The target was a Tim10-like domain-containing protein from diatoms (Bacillariophyta). The site was mostly helical, bringing together the N-terminal stretch of the chain and helices from its second half. The binder was a nanobody of 121 residues, which approached this surface with its three CDR loops.

Target sequence: MASAAIQAQANALNAKMEGEASKMLDEVERVWMRKVAKQSFACAVKCYDKAGTSGPAESLEACTRSCQAPYQQSSNLVQQEVAQFQNRLNRNMQECQEKARDMIRPGTENDSYAMSKVETALITCMEKQVNEHIKLLNPMKERITSVLKNYQ

Starting nanobody: QVQLVESGGGSVQAGGSLRLSCAASGYSFFFFDTAWFRQAPGKGDERVAVINPTGTSTNYADSVKGRFTISQDNAKNTVYLQMNSLKPEDTALYYCASVVLLDDIELPFNWGQGTQVTVSS

Here is the predicted structure of the unmutated complex.
């Protein structure tokens, strides 16, 4: 088992990364996505005004579907950005694991000093990756919001 | 603080199926592999399945290959273990853990209390 101190450090790094990413994504949802959603609903109201009680059902459905396109595109963009960020982070964390694995020799698992060095190298690498990826959150937000501004 | 909570255990007849869930609080991005372990009475822990953070790589113990499937739903921060064609020897306490695997060396970082699975003949 990893030492209790290393377990605590790894858990704290994970919580830090999640907390910072969630803060940025919450802002995107509250400040930007809600505006796009509101515009989509206002658009749909106009579809019903136009159709009244005599407009064809197919035309009404097509109109309301068209109204939802900006929100769907915005949601897809956010999902793509999150997926790309997650994939990058996971690749770099995998590299940390590979570096730690390269420190393993026959008998390392029975040598507490050697295992302590492996664990420390792992957590130090992970900390660096978390700190670097936190710096990427603002450029990510800027890419998202620059596109979402076009729907206002 | 990360917490892992297992659910979905229970009693089932041989040949039956169960789906276990491993829910992680506070995770939006998985750093670690997630593994399912089982501990039968009087035996040590056996790693039965592992999934990487993106869900693109899985591995299984020989004893469960073809019968168990590990999967994840990142939107719900949940990892699943679908267990089919259950046998009495699958009876064990099943728990999930966040792990780093260095070849044969397992470094668990978090693990839950487990959920009991009992398979009667």
């Amino acid at each position: 088992m990893a030492s209790a101190a290393i377990q605590a450090q790894a858990n704290a790094l994970n919580a830090k990364m999640e907390g910072e990413a969630s803060k940025m994504l919450d802002e995107v949802e509250r400040v930007w996505m809600r505006k796009v959603a509101k515009q989509s609903f206002a658009c749909a109201v106009k579809c019903y005004d136009k159709a009244g009680t005599s407009g064809p059902a197919e035309s009404l459905e097509a109109c309301t579907r068209s109204c939802q396109a900006p929100y769907q595109q915005s949601s897809n963009l956010v999902q793509q950005e999150v997926a790309q960020f997650q994939n990058r982070l996971n690749r770099n964390m995998q590299e940390c694991q590979e570096k730690a694995r390269d420190m393993i020799r026959p008998g390392t698992e029975n040598d507490s000093y050697a295992m302590s060095k492996v664990e420390t190298a792992l957590i130090t690498c992970m900390e660096k990756q978390v700190n670097e990826h936190i710096k990427l959150l603002n450029p990510m937000k800027e890419r998202i919001t620059s596109v979402l501004k076009n729907y206002q | 603080q990360v917490q892992l909570v297992e659910s979905g255990g229970g009693s089932v007849q041989a040949g039956g199926s169960l789906r276990l869930s491993c829910a992680a609080s506070g995770y939006s991005f998985f750093f670690f592999d997630t593994a399912w372990f089982r501990q039968a009475p009087g035996k040590g822990d056996e790693r039965v399945a592992v999934i990487n953070p993106t869900g693109t790589s899985t591995n299984y113990a020989d004893s469960v290959k073809g019968r168990f499937t590990i999967s994840q739903d990142n939107a719900k921060n949940t990892v699943y273990l679908q267990m089919n064609s259950l046998k009495p020897e699958d009876t064990a306490l099943y728990y999930c853990a966040s792990v780093v695997l260095l070849d044969d060396i397992e470094l668990p970082f978090n693990w839950g209390q487990g959920t009991q699975v009992t398979v009667s003949s």

Residues are numbered sequentially along each chain, not by an antibody scheme, and all edits were made in the nanobody. Every structure and outcome described here was computed, and none was measured in an assay.

## Trial 1: Leu102Gln

With Leu102Gln in CDR3, the predicted grip on the target loosened greatly, and the starting design was kept. The leucine had rested against target Ala100, Arg101 and Ile104. The variant could not be placed reliably, so its contacts are unknown, but a polar amide is probably a poor match for this largely nonpolar patch.

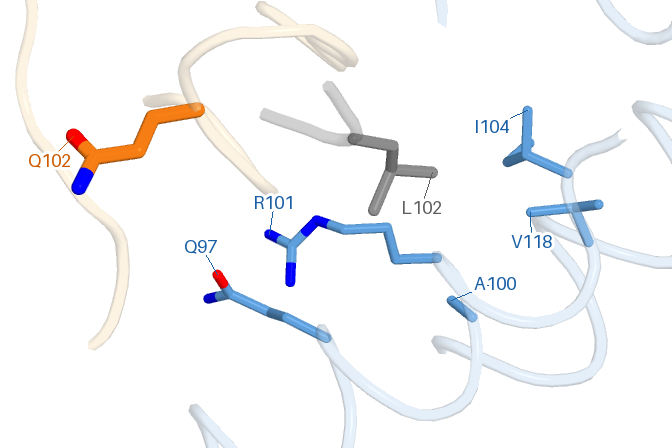
Leu102Gln is laid onto the earlier pose, with the old side chain gray, the new one orange, and target residues including Ala100, Arg101 and Ile104 blue. In every panel, a dashed line is a polar contact in that particular model; the text goes by what most predictions agree on, which may be fewer bonds.

## Trial 2: Phe30Trp

Phe30Trp in CDR1 improved predicted binding and gave the best design so far. The phenylalanine had only grazed target Gln86 and Asn90. Tryptophan lay against target Met17, Glu18, Ala21, Phe85, Gln86 and Leu89, and hydrogen-bonded to Glu18. Its larger ring and NH donor plausibly suited this mixed surface. Binder Leu107 also reached target Glu119.

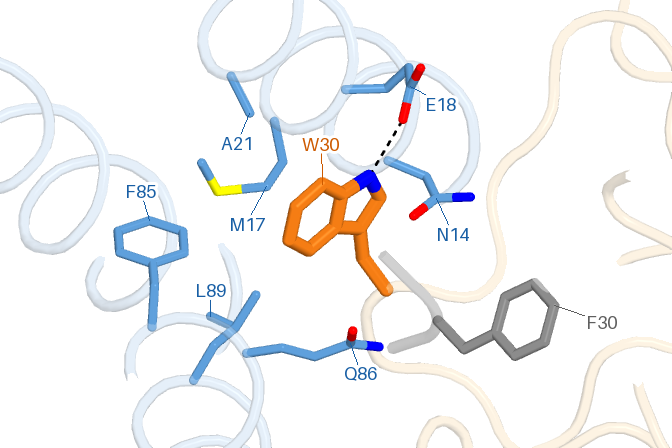
Phe30Trp is shown with target Met17, Glu18, Ala21, Phe85, Gln86 and Leu89.

## Trial 3: Asp103Ala

After Asp103Ala in CDR3, modelled binding was worse than that of the best design so far, and the aspartate was retained. Alanine still touched target Arg101 but could not form the aspartate's salt bridge with it, which was the likely cost. Binder Leu107 also left target Glu119.

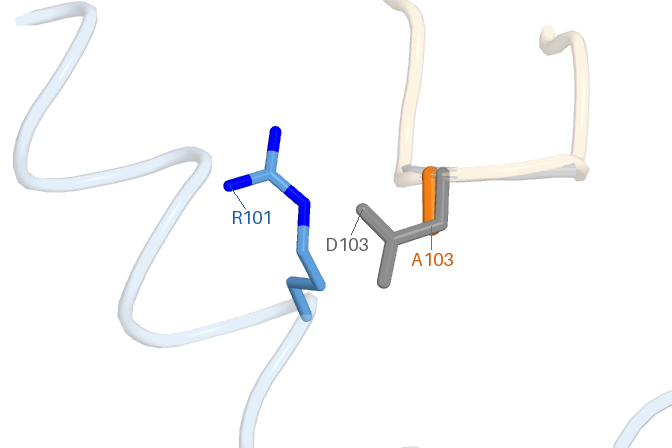
Asp103Ala is shown with target Arg101.

## Trial 4: Leu107Gly

The computed grip of the CDR3 variant Leu107Gly was much looser, and the edit was dropped. Leucine had leaned on target Glu119, whereas glycine merely brushed target Met1 and Ala2. Despite new contacts elsewhere, binder Phe32, Val100 and Leu102 lost target Met126, Gln97 and Ala100, respectively. Removing the side chain and freeing the backbone may have unsettled the whole loop.

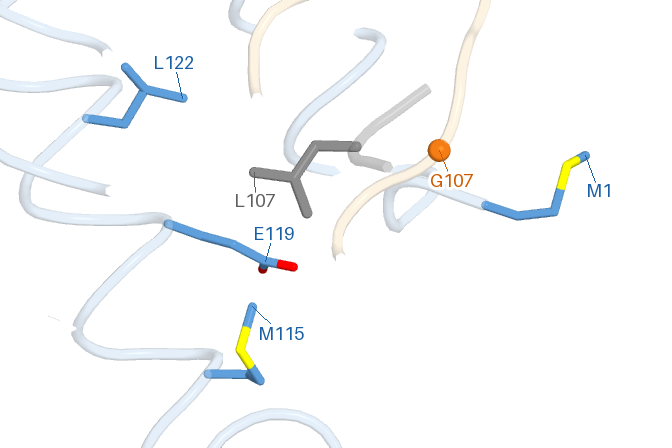
Leu107Gly is shown with target Met1, Met115, Glu119 and Leu122.

## Trial 5: Ser28Ala

Ser28Ala in CDR1 had essentially no effect on predicted binding and was set aside. Both residues touched target Glu18, and a backbone hydrogen bond switched from target Asn14 to Glu18. Since that bond needed no hydroxyl, the serine side chain appeared dispensable.

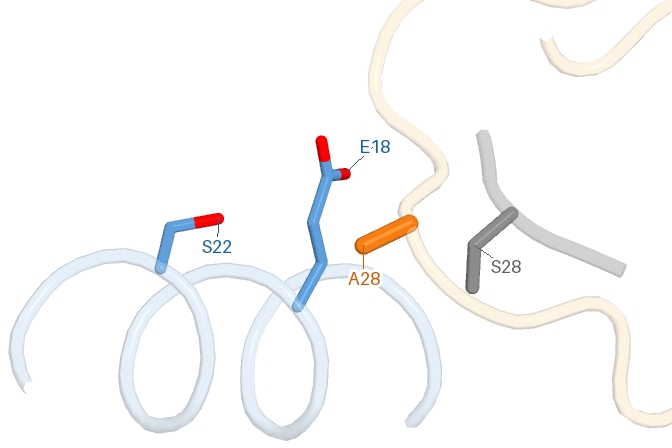
Ser28Ala is shown with target Glu18 and Ser22, the old binder laid onto the new pose.

## Trial 6: Pro108Asp

Modelled binding after Pro108Asp in CDR3 was on par with that of the best design so far, which stayed unchanged. Proline's contact with target Met1 gave way to a backbone hydrogen bond with target Gln7. In CDR1, Phe29 took over target Ala21, Phe85 and Gln86 from Trp30. These exchanges may have balanced out.

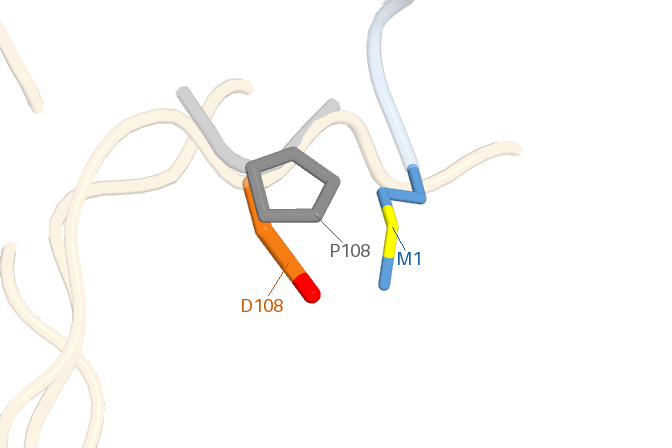
Pro108Asp is shown with target Met1.

## Trial 7: Tyr27Gln

With Tyr27Gln in CDR1, the predicted grip neither tightened nor loosened, and tyrosine stayed. Glutamine preserved the contact with target Asn14 and added a hydrogen bond to it, while binder Leu102 lost touch with target Arg101. An aromatic ring seemed unnecessary beside this polar residue.

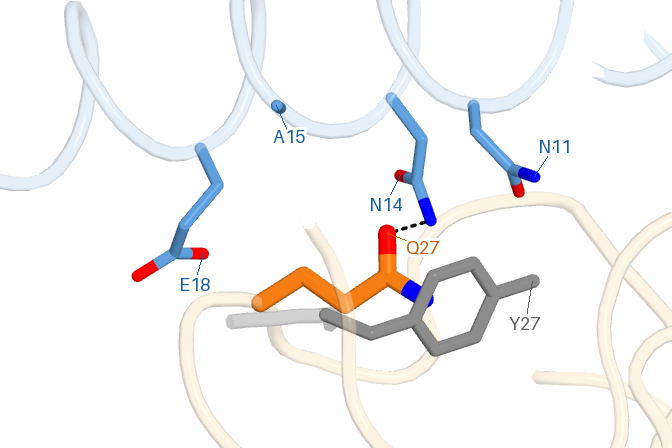
Tyr27Gln is shown with target Asn11, Asn14, Ala15 and Glu18.

## Trial 8: Phe31Trp, Leu102Val, Asn110Asp

Phe31Trp in CDR1, with Leu102Val and Asn110Asp in CDR3, greatly weakened predicted binding, and the set was discarded. Trp31 kept the phenylalanine's partners and added target Met17, Leu89 and Met126, but its neighbors Trp30 and Phe32 lost target Leu89 and Ala10. The shorter Val102 exchanged target Ile104 for Leu122. Asp110 hydrogen-bonded to target Asn14 but brought a negative charge close to target Glu18. Crowding or repulsion could have contributed, though no edit was isolated.

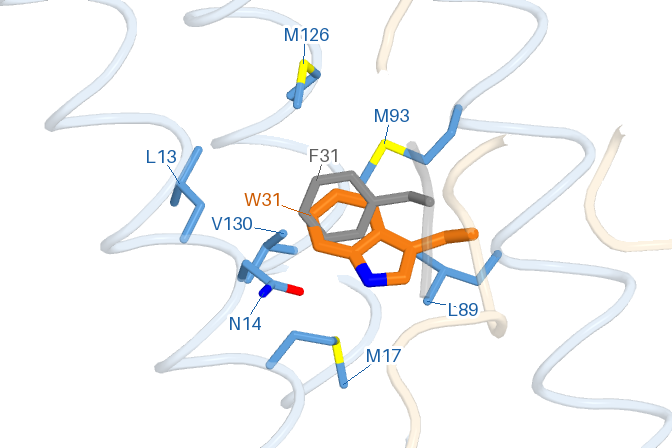
Phe31Trp is shown with target Leu13, Asn14, Met17, Leu89, Met93, Met126 and Val130.

## Trial 9: Pro53Val

Computed binding after Pro53Val in CDR2 was better than that of the best design so far, so the edit was carried forward alongside Trp30. Valine kept proline's contact with target Asn90, added a backbone hydrogen bond to it and reached target Gln94. Binder Thr54 gained target Arg91, and the backbone of binder Phe31 bonded to target Gln97, although other contacts lapsed. Releasing proline's ring constraint may have let CDR2 settle against the helix.

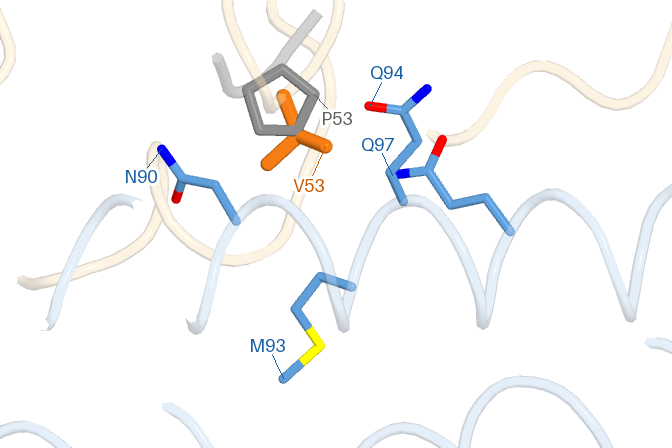
Pro53Val is shown with target Asn90, Met93, Gln94 and Gln97, the old binder laid onto the new pose.

## Trial 10: Asn52His, Thr54Asp, Pro108His

With Asn52His and Thr54Asp in CDR2 and Pro108His in CDR3, the modelled grip loosened, and none was kept. Position 52 went from marginal contact to no lasting contact. Thr54 had fitted against target Asn90, Arg91 and Gln94, hydrogen-bonding to the last, whereas aspartate only skimmed the surface. His108 stayed on target Met1 and traded a backbone bond with target Gln7 for one with Ala2. The CDR2 losses offered a plausible but unproven explanation.

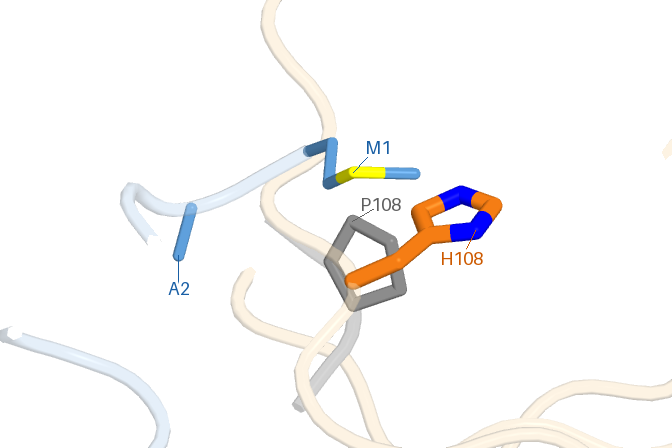
Pro108His is shown with target Met1 and Ala2.

## Trial 11: Pro108Ile

Pro108Ile in CDR3 left predicted binding about the same and was not adopted. Like proline, isoleucine touched target Met1, but its backbone bonded to target Ala2 instead of Gln7. Together with the aspartate result, this suggested a position tolerant of quite different side chains.

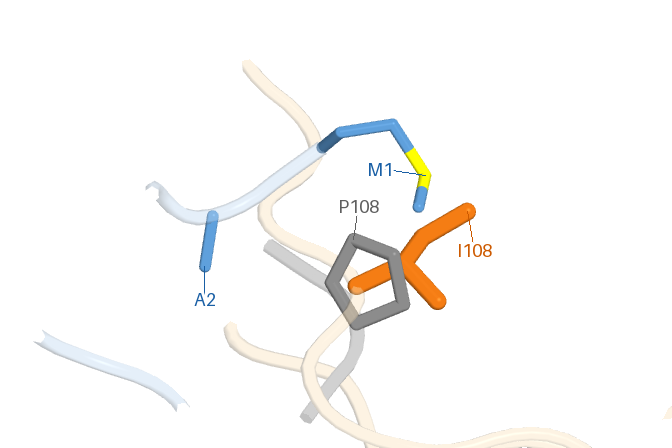
Pro108Ile is shown with target Met1 and Ala2.

## Trial 12: Phe32His, Val53Ile, Pro108Lys

After Phe32His, Val53Ile and Pro108Lys, one in each CDR, predicted binding was worse than that of the best design so far, and all were dropped. The more polar His32 gave up target Ala10 and Met126, and the bulkier Ile53 made no stable contact. Lys108 kept the backbone bond to target Gln7 but left Met1. The whole pose shifted, taking binder Phe31 off target Leu13 and Asn14, so the causes could not be separated.

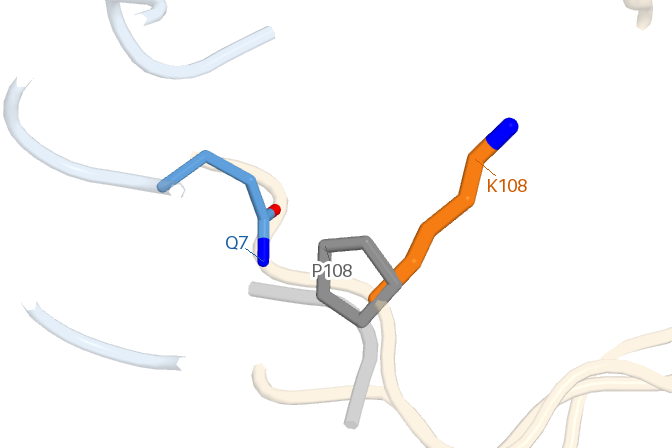
Pro108Lys is shown with target Gln7, the old binder laid onto the new pose.

## Trial 13: Trp30Leu, Asp33Ser, Leu102Phe

The computed grip loosened with Trp30Leu and Asp33Ser in CDR1 and Leu102Phe in CDR3, and the set was rejected. The smaller Leu30 held target Gln86 and Leu89 but lost Phe85. Position 33 stayed marginal to target Gln97, while Phe102 kept leucine's partners and added target Val118. Binder Thr54 lost its hydrogen bond to target Gln94. These modest changes did not clearly explain the decline.

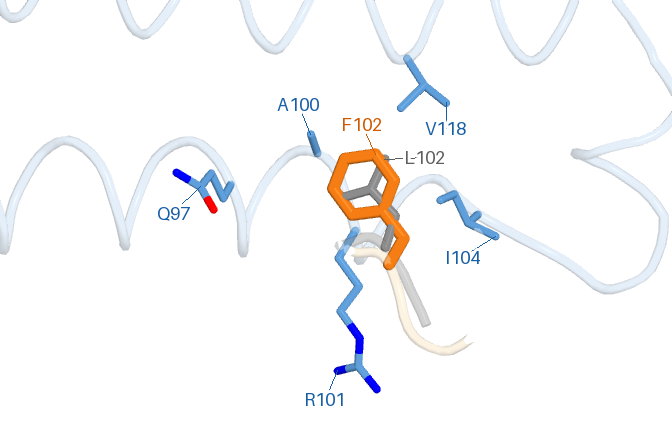
Leu102Phe is shown with target Gln97, Ala100, Arg101, Ile104 and Val118.

## Trial 14: Asp33Tyr, Glu106Val, Phe109Ser

Asp33Tyr in CDR1, with Glu106Val and Phe109Ser in CDR3, sharply weakened predicted binding, and none went forward. No dependable complex emerged. Asp33 and Glu106 had hardly met the target, but Phe109 had nestled among target Ala2, Ile6, Gln7, Ala10 and Leu122. A small, polar serine could hardly fill that mostly hydrophobic space, making it the leading suspect.

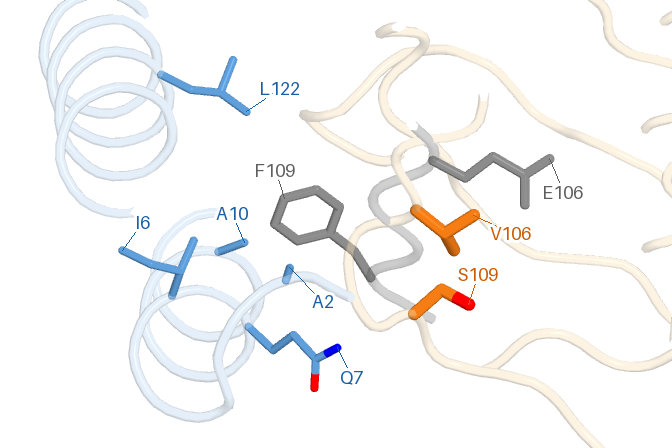
Phe109Ser and Glu106Val are laid onto the earlier pose, with target Ala2, Ile6, Gln7, Ala10 and Leu122.

## Trial 15: Phe32Tyr, Thr54Glu, Phe109Asn

Modelled binding after Phe32Tyr, Thr54Glu and Phe109Asn, one in each CDR, was far worse than that of the best design so far, which again stood. The variant's placement was too uncertain to assign contacts. The edits added a hydroxyl to the ring that had met target Ala10 and Met126, replaced the threonine bonded to target Gln94, and again made position 109 polar. The parallel with trial 14 implicated the loss of Phe109 without isolating it.

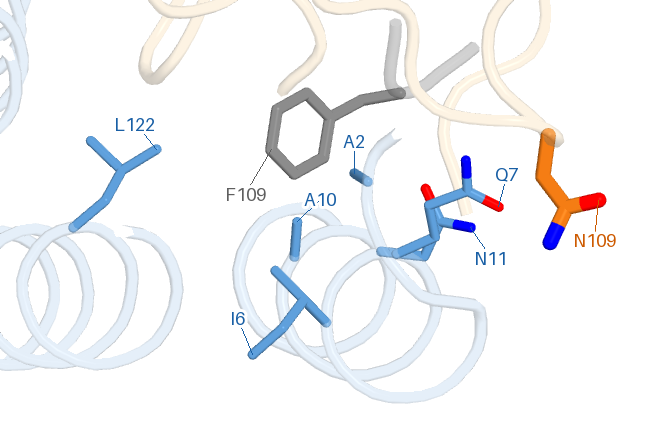
Phe109Asn is laid onto the earlier pose, with target Ala2, Ile6, Gln7, Ala10, Asn11 and Leu122.

## Trial 16: Ser28Ala, Trp30Phe, Pro108Asp

With Ser28Ala and Trp30Phe in CDR1 and Pro108Asp in CDR3, the predicted grip tightened, and all three were kept. Position 28 remained peripheral. Phe30 gave up tryptophan's contacts with target Phe85, Gln86 and Leu89, a patch that binder Phe29 covered in this model. Asp108 kept the backbone bond to target Gln7 and added one to Ala2, using an NH that proline lacks. Binder Trp111 now touched target Met1 in its place, while Val53 lost its bond to target Asn90.

Ser28Ala and Pro108Asp had each been neutral in an earlier design, and the reversion at position 30 was never tried alone, so the gain belonged to the combination.

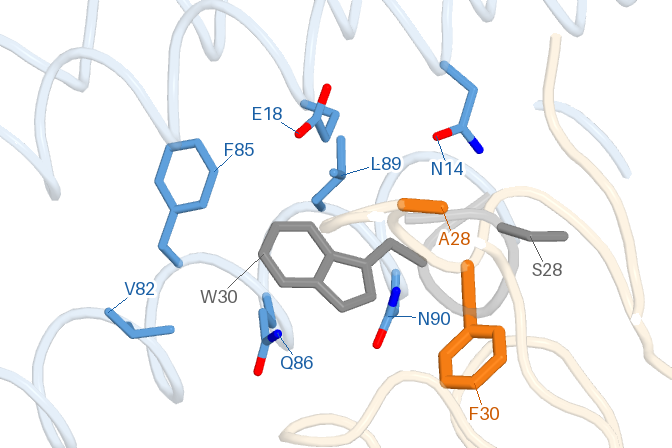
Trp30Phe and Ser28Ala are shown with target Asn14, Glu18, Phe85, Gln86, Leu89 and Asn90.

## The design and its interface

Trial 16 gave the best design overall, differing from the start by Ser28Ala, Pro53Val and Pro108Asp. It was predicted to bind far better than the starting nanobody, with a confidently modelled interface.

Final nanobody: QVQLVESGGGSVQAGGSLRLSCAASGYAFFFFDTAWFRQAPGKGDERVAVINVTGTSTNYADSVKGRFTISQDNAKNTVYLQMNSLKPEDTALYYCASVVLLDDIELDFNWGQGTQVTVSS

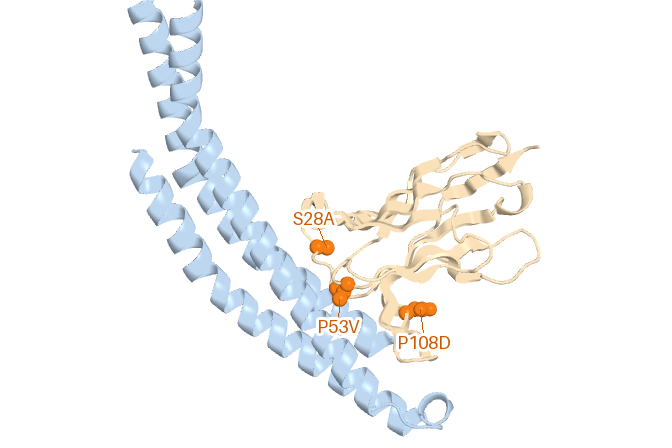
The final complex is shown with the target pale blue, the binder pale orange and the side chains that differ from the start as orange spheres.

The predictions favored aromatic CDR1 side chains on the target's hydrophobic surface: Phe29 by target Phe85 and Leu89, Phe31 among target Leu13, Met17, Met93 and Met126, and Phe32 by target Ala10. Tryptophan at position 30 helped early but proved dispensable. In CDR2, they favored valine over proline at 53 and retained Thr54, bonded to target Gln94. In CDR3, they favored nonpolar Leu102 by target Ala100 and Ile104, acidic Asp103 near target Arg101, leucine over glycine at 107, and Phe109 by target Ile6 and Leu122. Binder positions 27, 28 and 108 tolerated the single edits tried.

The clearest changes to avoid in these models were a polar residue at 102, loss of the charge at 103, and glycine at 107. Evidence from combined edits also argued, less firmly, against polar replacements for Phe32 or Phe109 and acidic residues at 54 or 110.